# Minibinder mutations against a DUF3703 domain-containing protein

The target is a DUF3703 domain-containing protein from Pseudomonadota.

Target sequence: MLNTGLSRIEAFEAAMAEAGQHGAVGDARSAFAALERAHVLGQLDFVPHLRVHWQMLRVGWSAGDWREVIGQVLRIALVPIGHLVGRLPMGNTGGANVSAFKPMAIPPELKRLIEERDR

Starting minibinder: SEKALKAAKAIKAFAARGFKKEYDGYEDDLEEAREAGDEDAEEEIEEILDLIDEFYKYMPIFFKLLFKALANN

Structure prediction before any mutation:
Amino acid sequence: MLNTGLSRIEAFEAAMAEAGQHGAVGDARSAFAALERAHVLGQLDFVPHLRVHWQMLRVGWSAGDWREVIGQVLRIALVPIGHLVGRLPMGNTGGANVSAFKPMAIPPELKRLIEERDR
Amino acid sequence: SEKALKAAKAIKAFAARGFKKEYDGYEDDLEEAREAGDEDAEEEIEEILDLIDEFYKYMPIFFKLLFKALANN
């Protein structure tokens, strides 16, 4: 459940911290779920976007999920290109289980945080 | 560094194969959407294919700049 008093960036950092806590106890599924939320929240900012994919790679590596590791290598290369061209598939959760190019529905609780950014 | 440059070259080659795989999959999906008469899916898939084409267009430029930056360190 999202904290209703947090900004988009604060919610992003909370999701990243949650993923780290789950990763520390070997709970890859929960870590990945938190990173999916972080990806949606941080996708518009270059450095946060890249941080999420790096952590997804590390979680996949620790879990022995080589499909995830390989998929994240590709996605890390795509981040700078997507930001350069200014076309990002909004709402994409970032995992290797979804197409890197597919826009996806944004959960309402996250959509509010994204839209509150500056308009 | 030399290690970072090797990694970047490997990522470039791998990305190119990934782009082709994604593109071919969406082309198959587009053909299926056209056969079903699903105009909304057709439009969505065409936008995705255009995005992949645009990424592919800029991929060599991005990697050329990256290799130059890594080679200077």

Every structure and effect reported here rests on a computer prediction of the interface, not on measurement.

## Trial 1: p.Phe14Leu + p.Ala15Val

The predicted effect of p.Phe14Leu + p.Ala15Val, in the binder's first helix, is strongly positive. Phe14 lies against the target's Ile70 and Leu74, and leucine keeps both while adding Val73. Ala15 only grazes target Leu74 and Ala77, whereas valine rests properly on Leu74. Binder Ile48 also gains target Phe101. A closer fit to this hydrophobic target helix probably helps, though neither mutation can be credited alone. Both enter the working design.

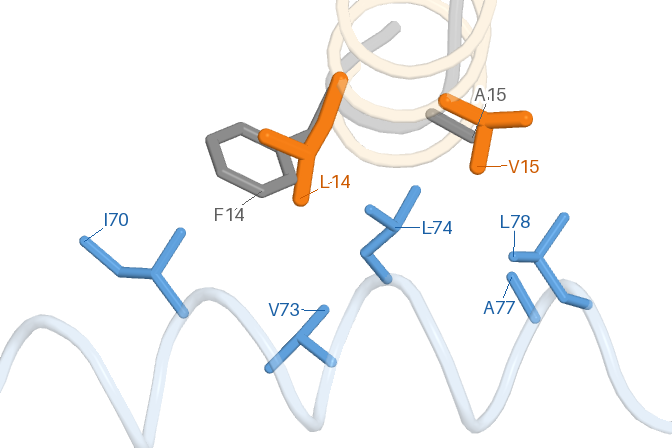
Binder p.Phe14Leu + p.Ala15Val, with old side chains gray, new ones orange, and target Ile70, Val73, Leu74, Ala77 and Leu78 blue. These views use one predicted model apiece and draw its polar contacts as dashes; some don't hold up in repeat predictions, and the text doesn't count them.

## Trial 2: p.Glu22Arg

Further along the first helix, p.Glu22Arg has a large negative predicted effect. Glu22 engages a target loop, hydrogen bonding to Ser99 and the backbone of Ala100 while lying against Ser99 and Phe101. With arginine, the binder cannot be placed reliably. A longer, positive side chain that donates hydrogen bonds is presumably a poor substitute for a carboxylate that accepts them. Glu22 stays.

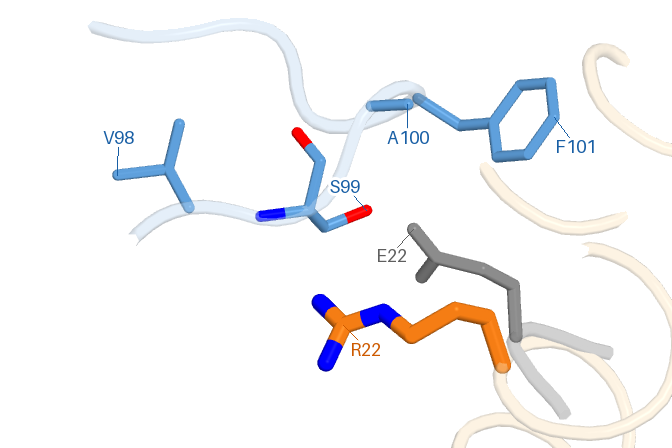
Binder p.Glu22Arg, overlaid on the earlier pose, beside target Val98, Ser99, Ala100 and Phe101.

## Trial 3: p.Glu22Trp + p.Met59Tyr

With p.Glu22Trp + p.Met59Tyr, one in each helix, the predicted effect is negative. Trp22 finds hydrophobic contact with target Leu78 and Phe101 but gives up the hydrogen bonds to the loop. Tyr59 scarcely reaches target Ile81, on which methionine sits. Binder Phe19 also loses target Leu78 and Phe101, and binder Glu44 loses its salt bridge to target Lys102. The indole may displace Phe19, although either mutation could contribute to the decline. Neither is kept.

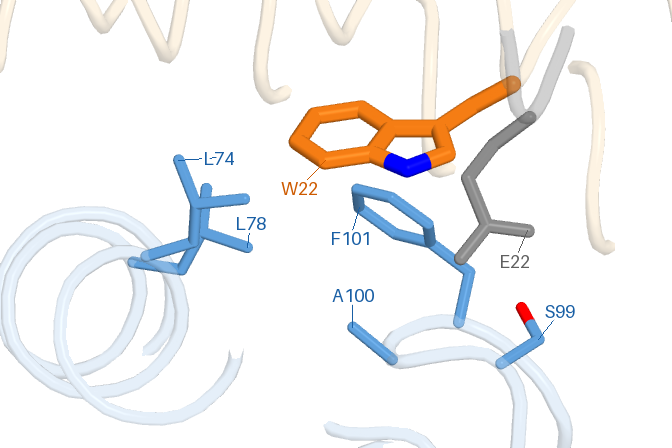
Binder p.Glu22Trp with target Leu74, Leu78, Ser99, Ala100 and Phe101.

## Trial 4: p.Glu44Asp

In the second helix, p.Glu44Asp is predicted to be roughly neutral. Aspartate, one methylene shorter, loses the salt bridge to target Lys102 and makes no consistent contact, while binder Ile48 comes to rest on that lysine. Either the bridge matters little or the new packing offsets its loss. The working design retains Glu44.

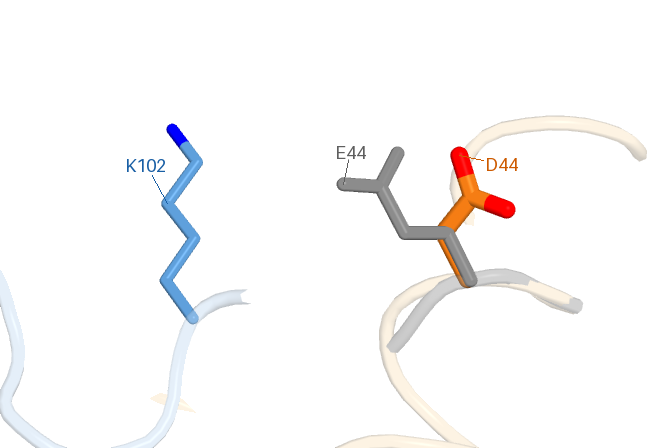
Binder p.Glu44Asp near target Lys102.

## Trial 5: p.Leu51Phe + p.Phe63Trp

Enlarging two second-helix residues through p.Leu51Phe + p.Phe63Trp gives a strongly negative predicted effect. Leu51 fits against Arg87 and Pro89 in a target loop, whereas Phe63 only brushes target Ile81. The variant has no dependable pose and is dropped. Crowding at position 51 is plausible, but the tryptophan cannot be ruled out as a cause.

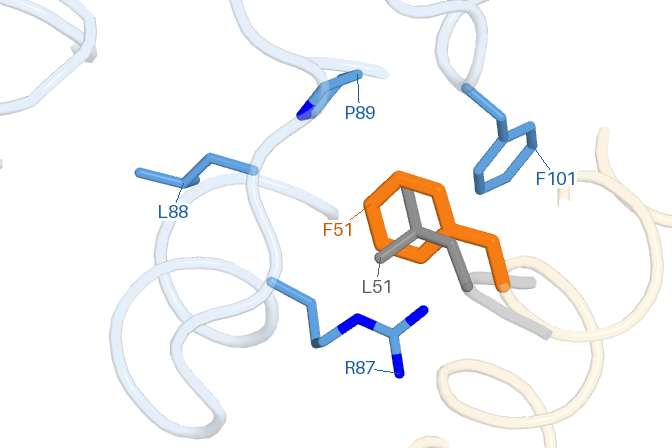
Binder p.Leu51Phe with target Arg87, Leu88, Pro89 and Phe101.

## Trial 6: p.Glu54Asn + p.Phe55Ala

For p.Glu54Asn + p.Phe55Ala, neighbours in the second helix, the predicted effect is large and negative. Glu54 forms a salt bridge with target Arg87 and leans on Val85, and Phe55 covers target Ile81, Gly82, Val85 and Phe101. A charge and a ring disappear together, and no trustworthy arrangement emerges to show which loss matters. The working design is unchanged.

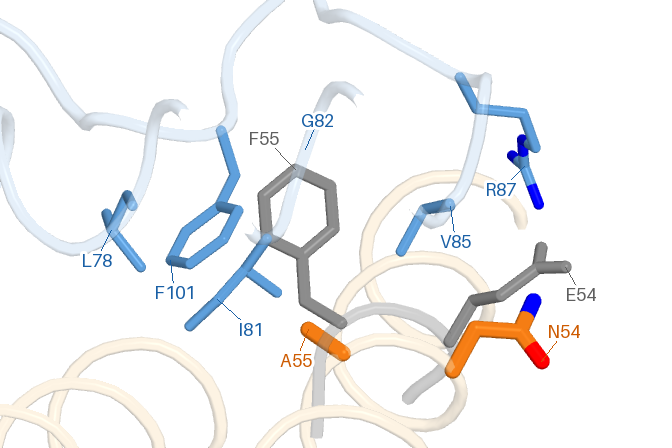
Binder p.Glu54Asn + p.Phe55Ala, overlaid on the earlier pose, with target Ile81, Val85, Arg87 and Phe101.

## Trial 7: p.Val15Ile + p.Glu54Tyr

Combining p.Val15Ile + p.Glu54Tyr is strongly negative in the prediction. Ile15 adds target Val73 to valine's contact with Leu74. Tyr54 lies along target Val85 and Arg87 but cannot reproduce the salt bridge. Target Leu74 exchanges binder Leu14 for Phe19, binder Leu51 leaves target Pro89, and binder Glu44 parts from target Lys102. The missing charge and shifted packing could both be responsible, and the pair is set aside.

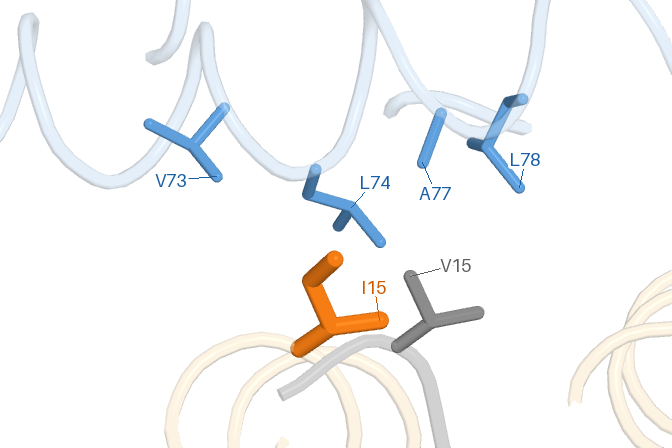
Binder p.Val15Ile facing target Val73, Leu74, Ala77 and Leu78.

## Trial 8: p.Leu14Val + p.Phe55Asp

A large negative predicted effect follows p.Leu14Val + p.Phe55Asp. Valine shortens the side chain that spans target Ile70, Val73 and Leu74, and aspartate puts a charge where Phe55 meets target Ile81, Val85 and Phe101. Two hydrophobic patches may suffer at once, but the binder's placement is too uncertain to tell. Neither mutation goes forward.

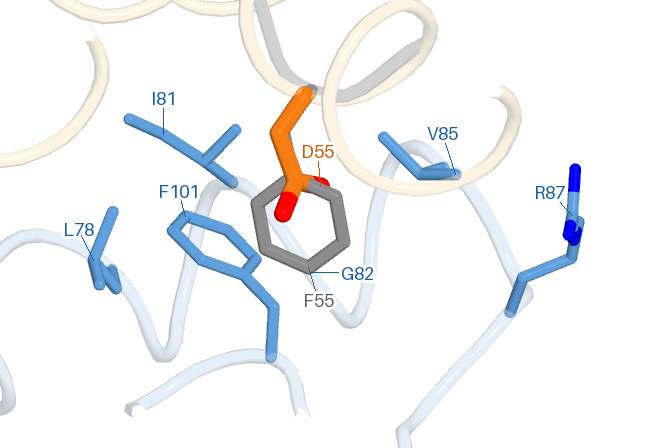
Binder p.Phe55Asp, overlaid on the earlier pose, among target Leu78, Ile81, Val85 and Phe101.

## Trial 9: p.Glu47Val + p.Phe55Leu

The second-helix pair p.Glu47Val + p.Phe55Leu has a strongly negative predicted effect. Glu47 has only a glancing contact with target Arg87, and leucine preserves the hydrophobic character of Phe55, though not its flat shape. Even so, the complex cannot be modelled with confidence, leaving no new contacts to explain the result. Both mutations are discarded.

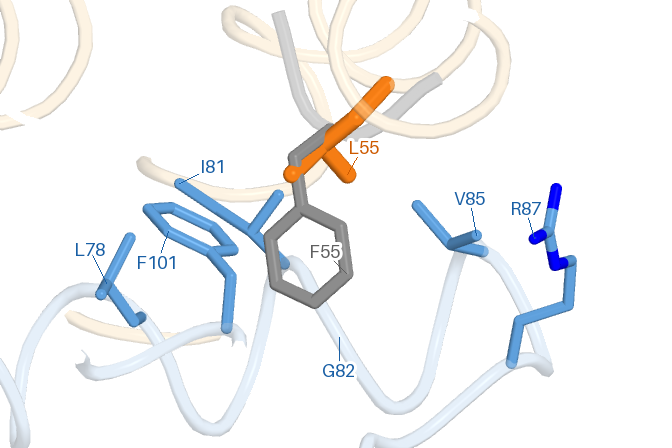
Binder p.Phe55Leu, overlaid on the earlier pose, with target Leu78, Ile81, Val85 and Phe101.

## Trial 10: p.Glu54Leu

On its own, p.Glu54Leu has a negative predicted effect. Leucine contacts target Val85 and Arg87, but the salt bridge is gone. Binder Leu14 also loses target Leu74, and binder Phe55 loses target Val85. This single mutation suggests that pairing with the charge of Arg87 is worth more than lying against its side chain. Glu54 remains.

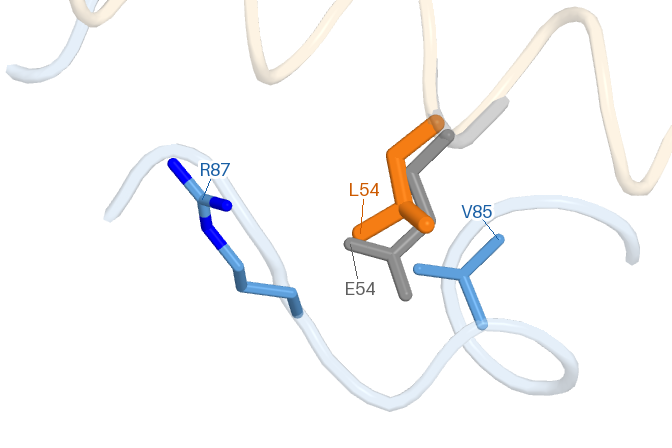
Binder p.Glu54Leu beside target Val85 and Arg87.

## Trial 11: p.Phe55Val

The predicted effect of p.Phe55Val is strongly negative. Of the ring's target partners, Ile81, Gly82, Val85 and Phe101, valine keeps only Ile81. Binder Tyr58 comes off target Leu84, and the bridge from binder Glu44 to target Lys102 breaks. Valine's beta branching, generally unfavorable in helices, may disturb the surrounding fit, so size need not be the cause. Valine is not adopted.

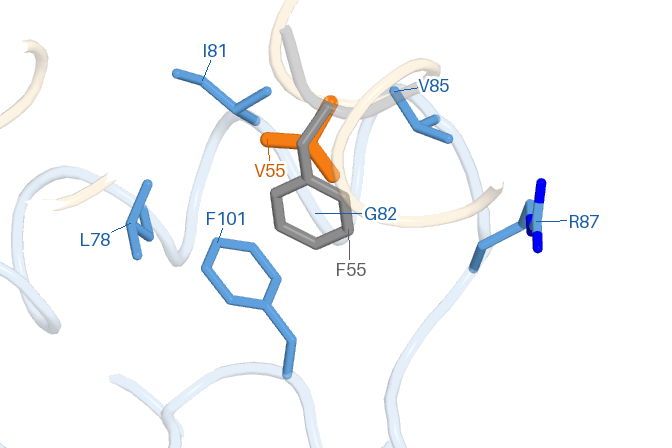
Binder p.Phe55Val with target Leu78, Ile81, Gly82, Val85, Arg87 and Phe101.

## Trial 12: p.Ile11Leu + p.Leu14Phe

Back in the first helix, p.Ile11Leu + p.Leu14Phe gives a positive predicted effect. Ile11 rests on target Val73, which Leu11 only skims. The restored Phe14 reaches target Ile70, Val73 and Leu74, just as leucine does, and binder Glu47 gains a backbone hydrogen bond with target Arg87. These contacts do not clearly explain the gain, but Leu14 is evidently dispensable in this setting. The working design now carries Leu11, Phe14 and Val15.

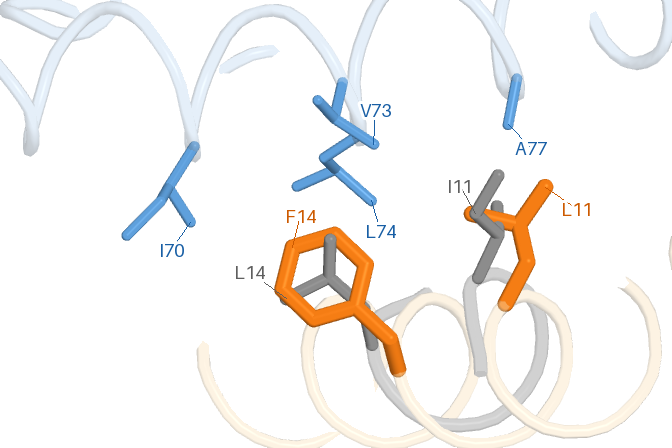
Binder p.Ile11Leu + p.Leu14Phe opposite target Ile70, Val73, Leu74 and Ala77.

## Trial 13: p.Leu51Gln + p.Glu54Trp

Together, p.Leu51Gln + p.Glu54Trp produce a large negative predicted effect. Glutamine brings a polar amide to where Leu51 nestles among target Arg87, Pro89 and Phe101, and tryptophan replaces an acidic partner of Arg87 with a bulky ring. Either could unsettle the hold on the loop, but there is no reliable pose to inspect. The working design stands.

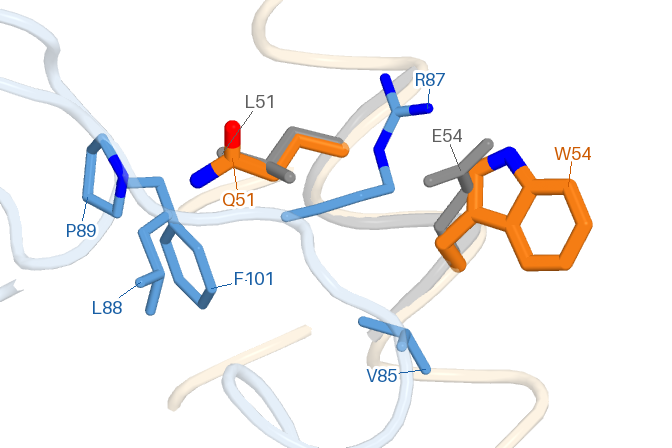
Binder p.Leu51Gln + p.Glu54Trp with target Val85, Arg87, Leu88, Pro89 and Phe101.

## Trial 14: p.Phe19Trp

For p.Phe19Trp, in the first helix, the prediction is strongly negative. Phe19 links Leu78 on the target's helix with Phe101 on its loop, whereas tryptophan holds no lasting contact with the target. The larger ring system probably does not fit between them, so Phe19 is retained.

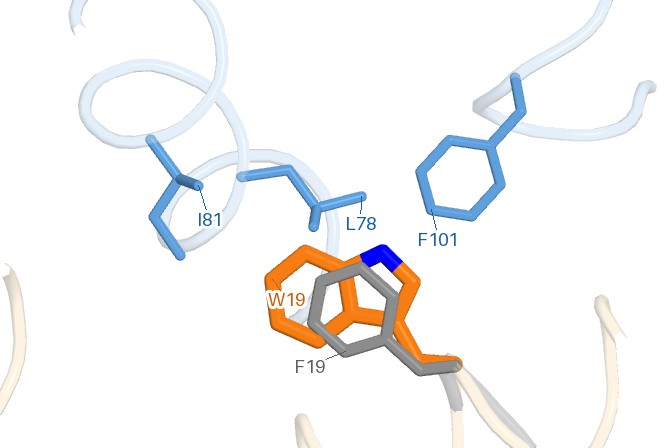
Binder p.Phe19Trp near target Leu78, Ile81 and Phe101.

## Trial 15: p.Glu47Asp + p.Leu51Glu

The mutations p.Glu47Asp + p.Leu51Glu have a strongly negative predicted effect. In the working design, Glu47 shares a backbone hydrogen bond with target Arg87, and Leu51 touches Arg87, Pro89 and Phe101. The variant settles into no convincing pose and is rejected. Another acid near the arginine might seem attractive, but burying it against proline and phenylalanine is probably costly. Asp47 may also play a part.

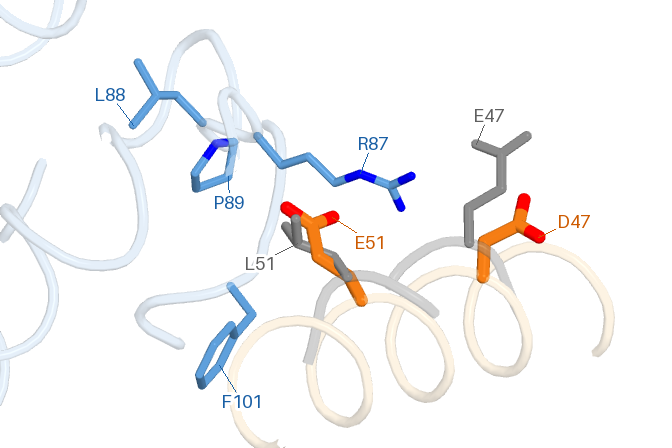
Binder p.Glu47Asp + p.Leu51Glu beside target Arg87, Leu88, Pro89 and Phe101.

## Trial 16: p.Phe55Asp + p.Tyr58Arg

Exchanging two second-helix aromatics for charges, p.Phe55Asp + p.Tyr58Arg, has a large negative predicted effect. Phe55 contacts target Leu78, Ile81, Gly82, Val85 and Phe101, and Tyr58 covers target Leu84 and Val85. The variant docks differently: Asp55 hydrogen bonds to target Ser99 and the Ala100 backbone, while Arg58 hardly reaches target Phe101. The new polar contacts apparently do not compensate for the original arrangement, and neither mutation is kept.

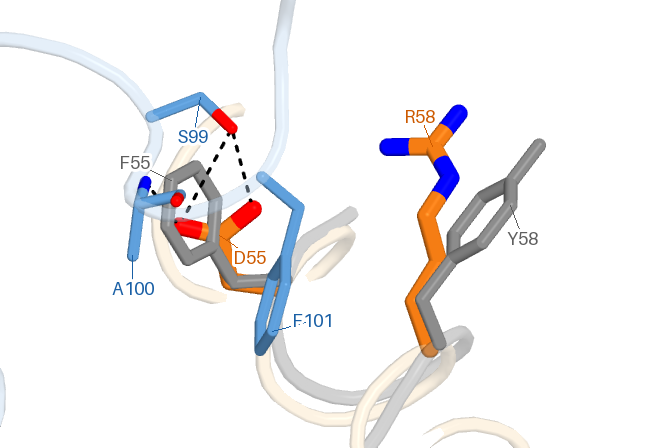
Binder p.Phe55Asp + p.Tyr58Arg, with the old binder overlaid on the new pose, near target Ser99, Ala100 and Phe101.

## Trial 17: p.Phe55Ser

With p.Phe55Ser, the predicted effect is positive. Serine gives up the ring's broad packing and only grazes target Ile81, Val85 and Phe101. Binder Phe19 now reaches target Ile81, while binder Glu47 loses its backbone hydrogen bond with target Arg87.

A small, uncharged residue may let Phe19 settle closer, but the contacts do not fully explain the gain. Smallness is no guarantee: valine alone and alanine paired with Asn54 both fare badly, albeit in an earlier working design. Ser55 is carried forward.

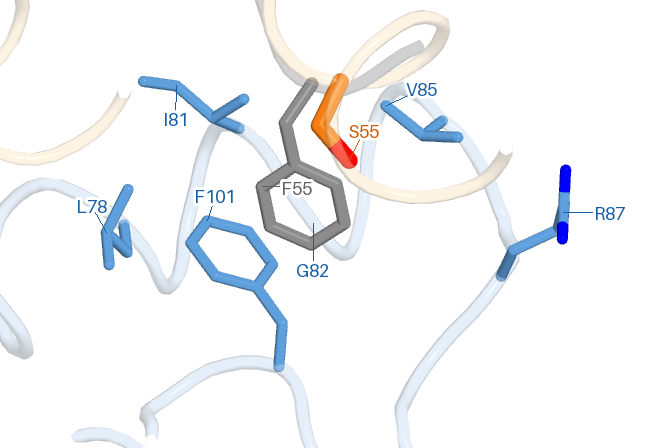
Binder p.Phe55Ser with target Leu78, Ile81, Gly82, Val85, Arg87 and Phe101.

## Trial 18: p.Glu47Gln

The predicted effect of p.Glu47Gln is essentially neutral. Glutamate and glutamine both make only marginal contact with target Arg87, which suggests that charge at this edge of the interface matters little. The working design keeps Glu47.

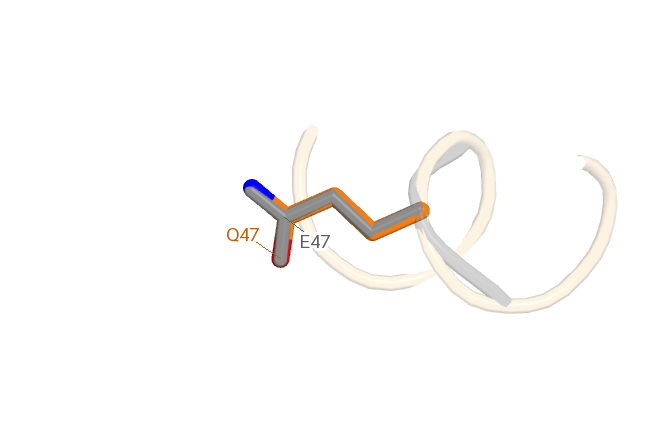
Binder p.Glu47Gln, with no target residue close enough to be drawn.

## The final design

The best design in the series comes from trial 17 and differs from the start by p.Ile11Leu + p.Ala15Val + p.Phe55Ser. Their combined predicted effect is strongly positive, and the interface is modelled with confidence.

Final sequence: SEKALKAAKALKAFVARGFKKEYDGYEDDLEEAREAGDEDAEEEIEEILDLIDESYKYMPIFFKLLFKALANN

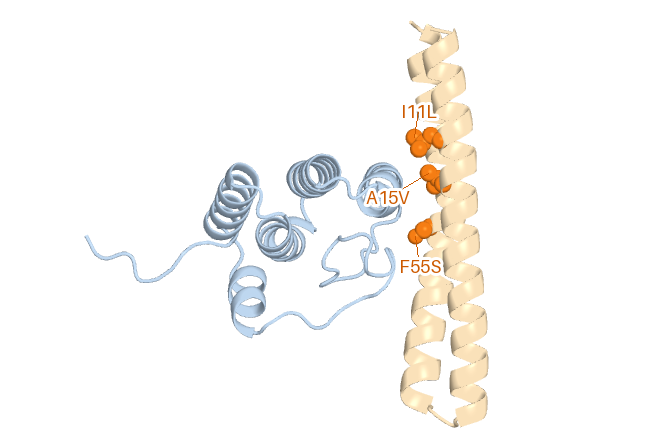
The whole final complex, with the target pale blue, the binder pale orange, and side chains that differ from the start as orange spheres.

## What this target wants from a binder

Along the target's helical surface, the predictions favor hydrophobic side chains. In the binder's first helix, Leu11 meets target Ala77, Phe14 covers Ile70, Val73 and Leu74, Val15 rests on Leu74, and Phe19 joins Leu78 and Ile81 to Phe101. From the second helix, Tyr58 covers target Leu84 and Val85, Met59 meets Ile81, and Phe62 lies on Pro80 and Ile81. Several of these are supported by modelled contacts rather than by isolated mutations.

At the target's loops, the predictions favor polar partners around an aliphatic centre. Binder Glu22 and Tyr26 hydrogen bond to target Ser99, with Glu22 also reaching the Ala100 backbone, and binder Asp50 and Glu54 pair with target Arg87. Binder Ile48, Leu51 and Ile52 gather around target Phe101. Binder positions 44 and 47 tolerate the conservative single mutations tried.

The predictions argue against replacing the binder's acids at 22 and 54 or enlarging Phe19 to tryptophan. Aromatic or polar replacements for Leu51 also look unfavorable, though they appear only in paired mutations. At binder position 55, serine is favored over phenylalanine, while valine is disfavored, as are the pairs containing alanine, leucine or aspartate. The side chain that touches the most target surface is therefore not always the one the predictions prefer.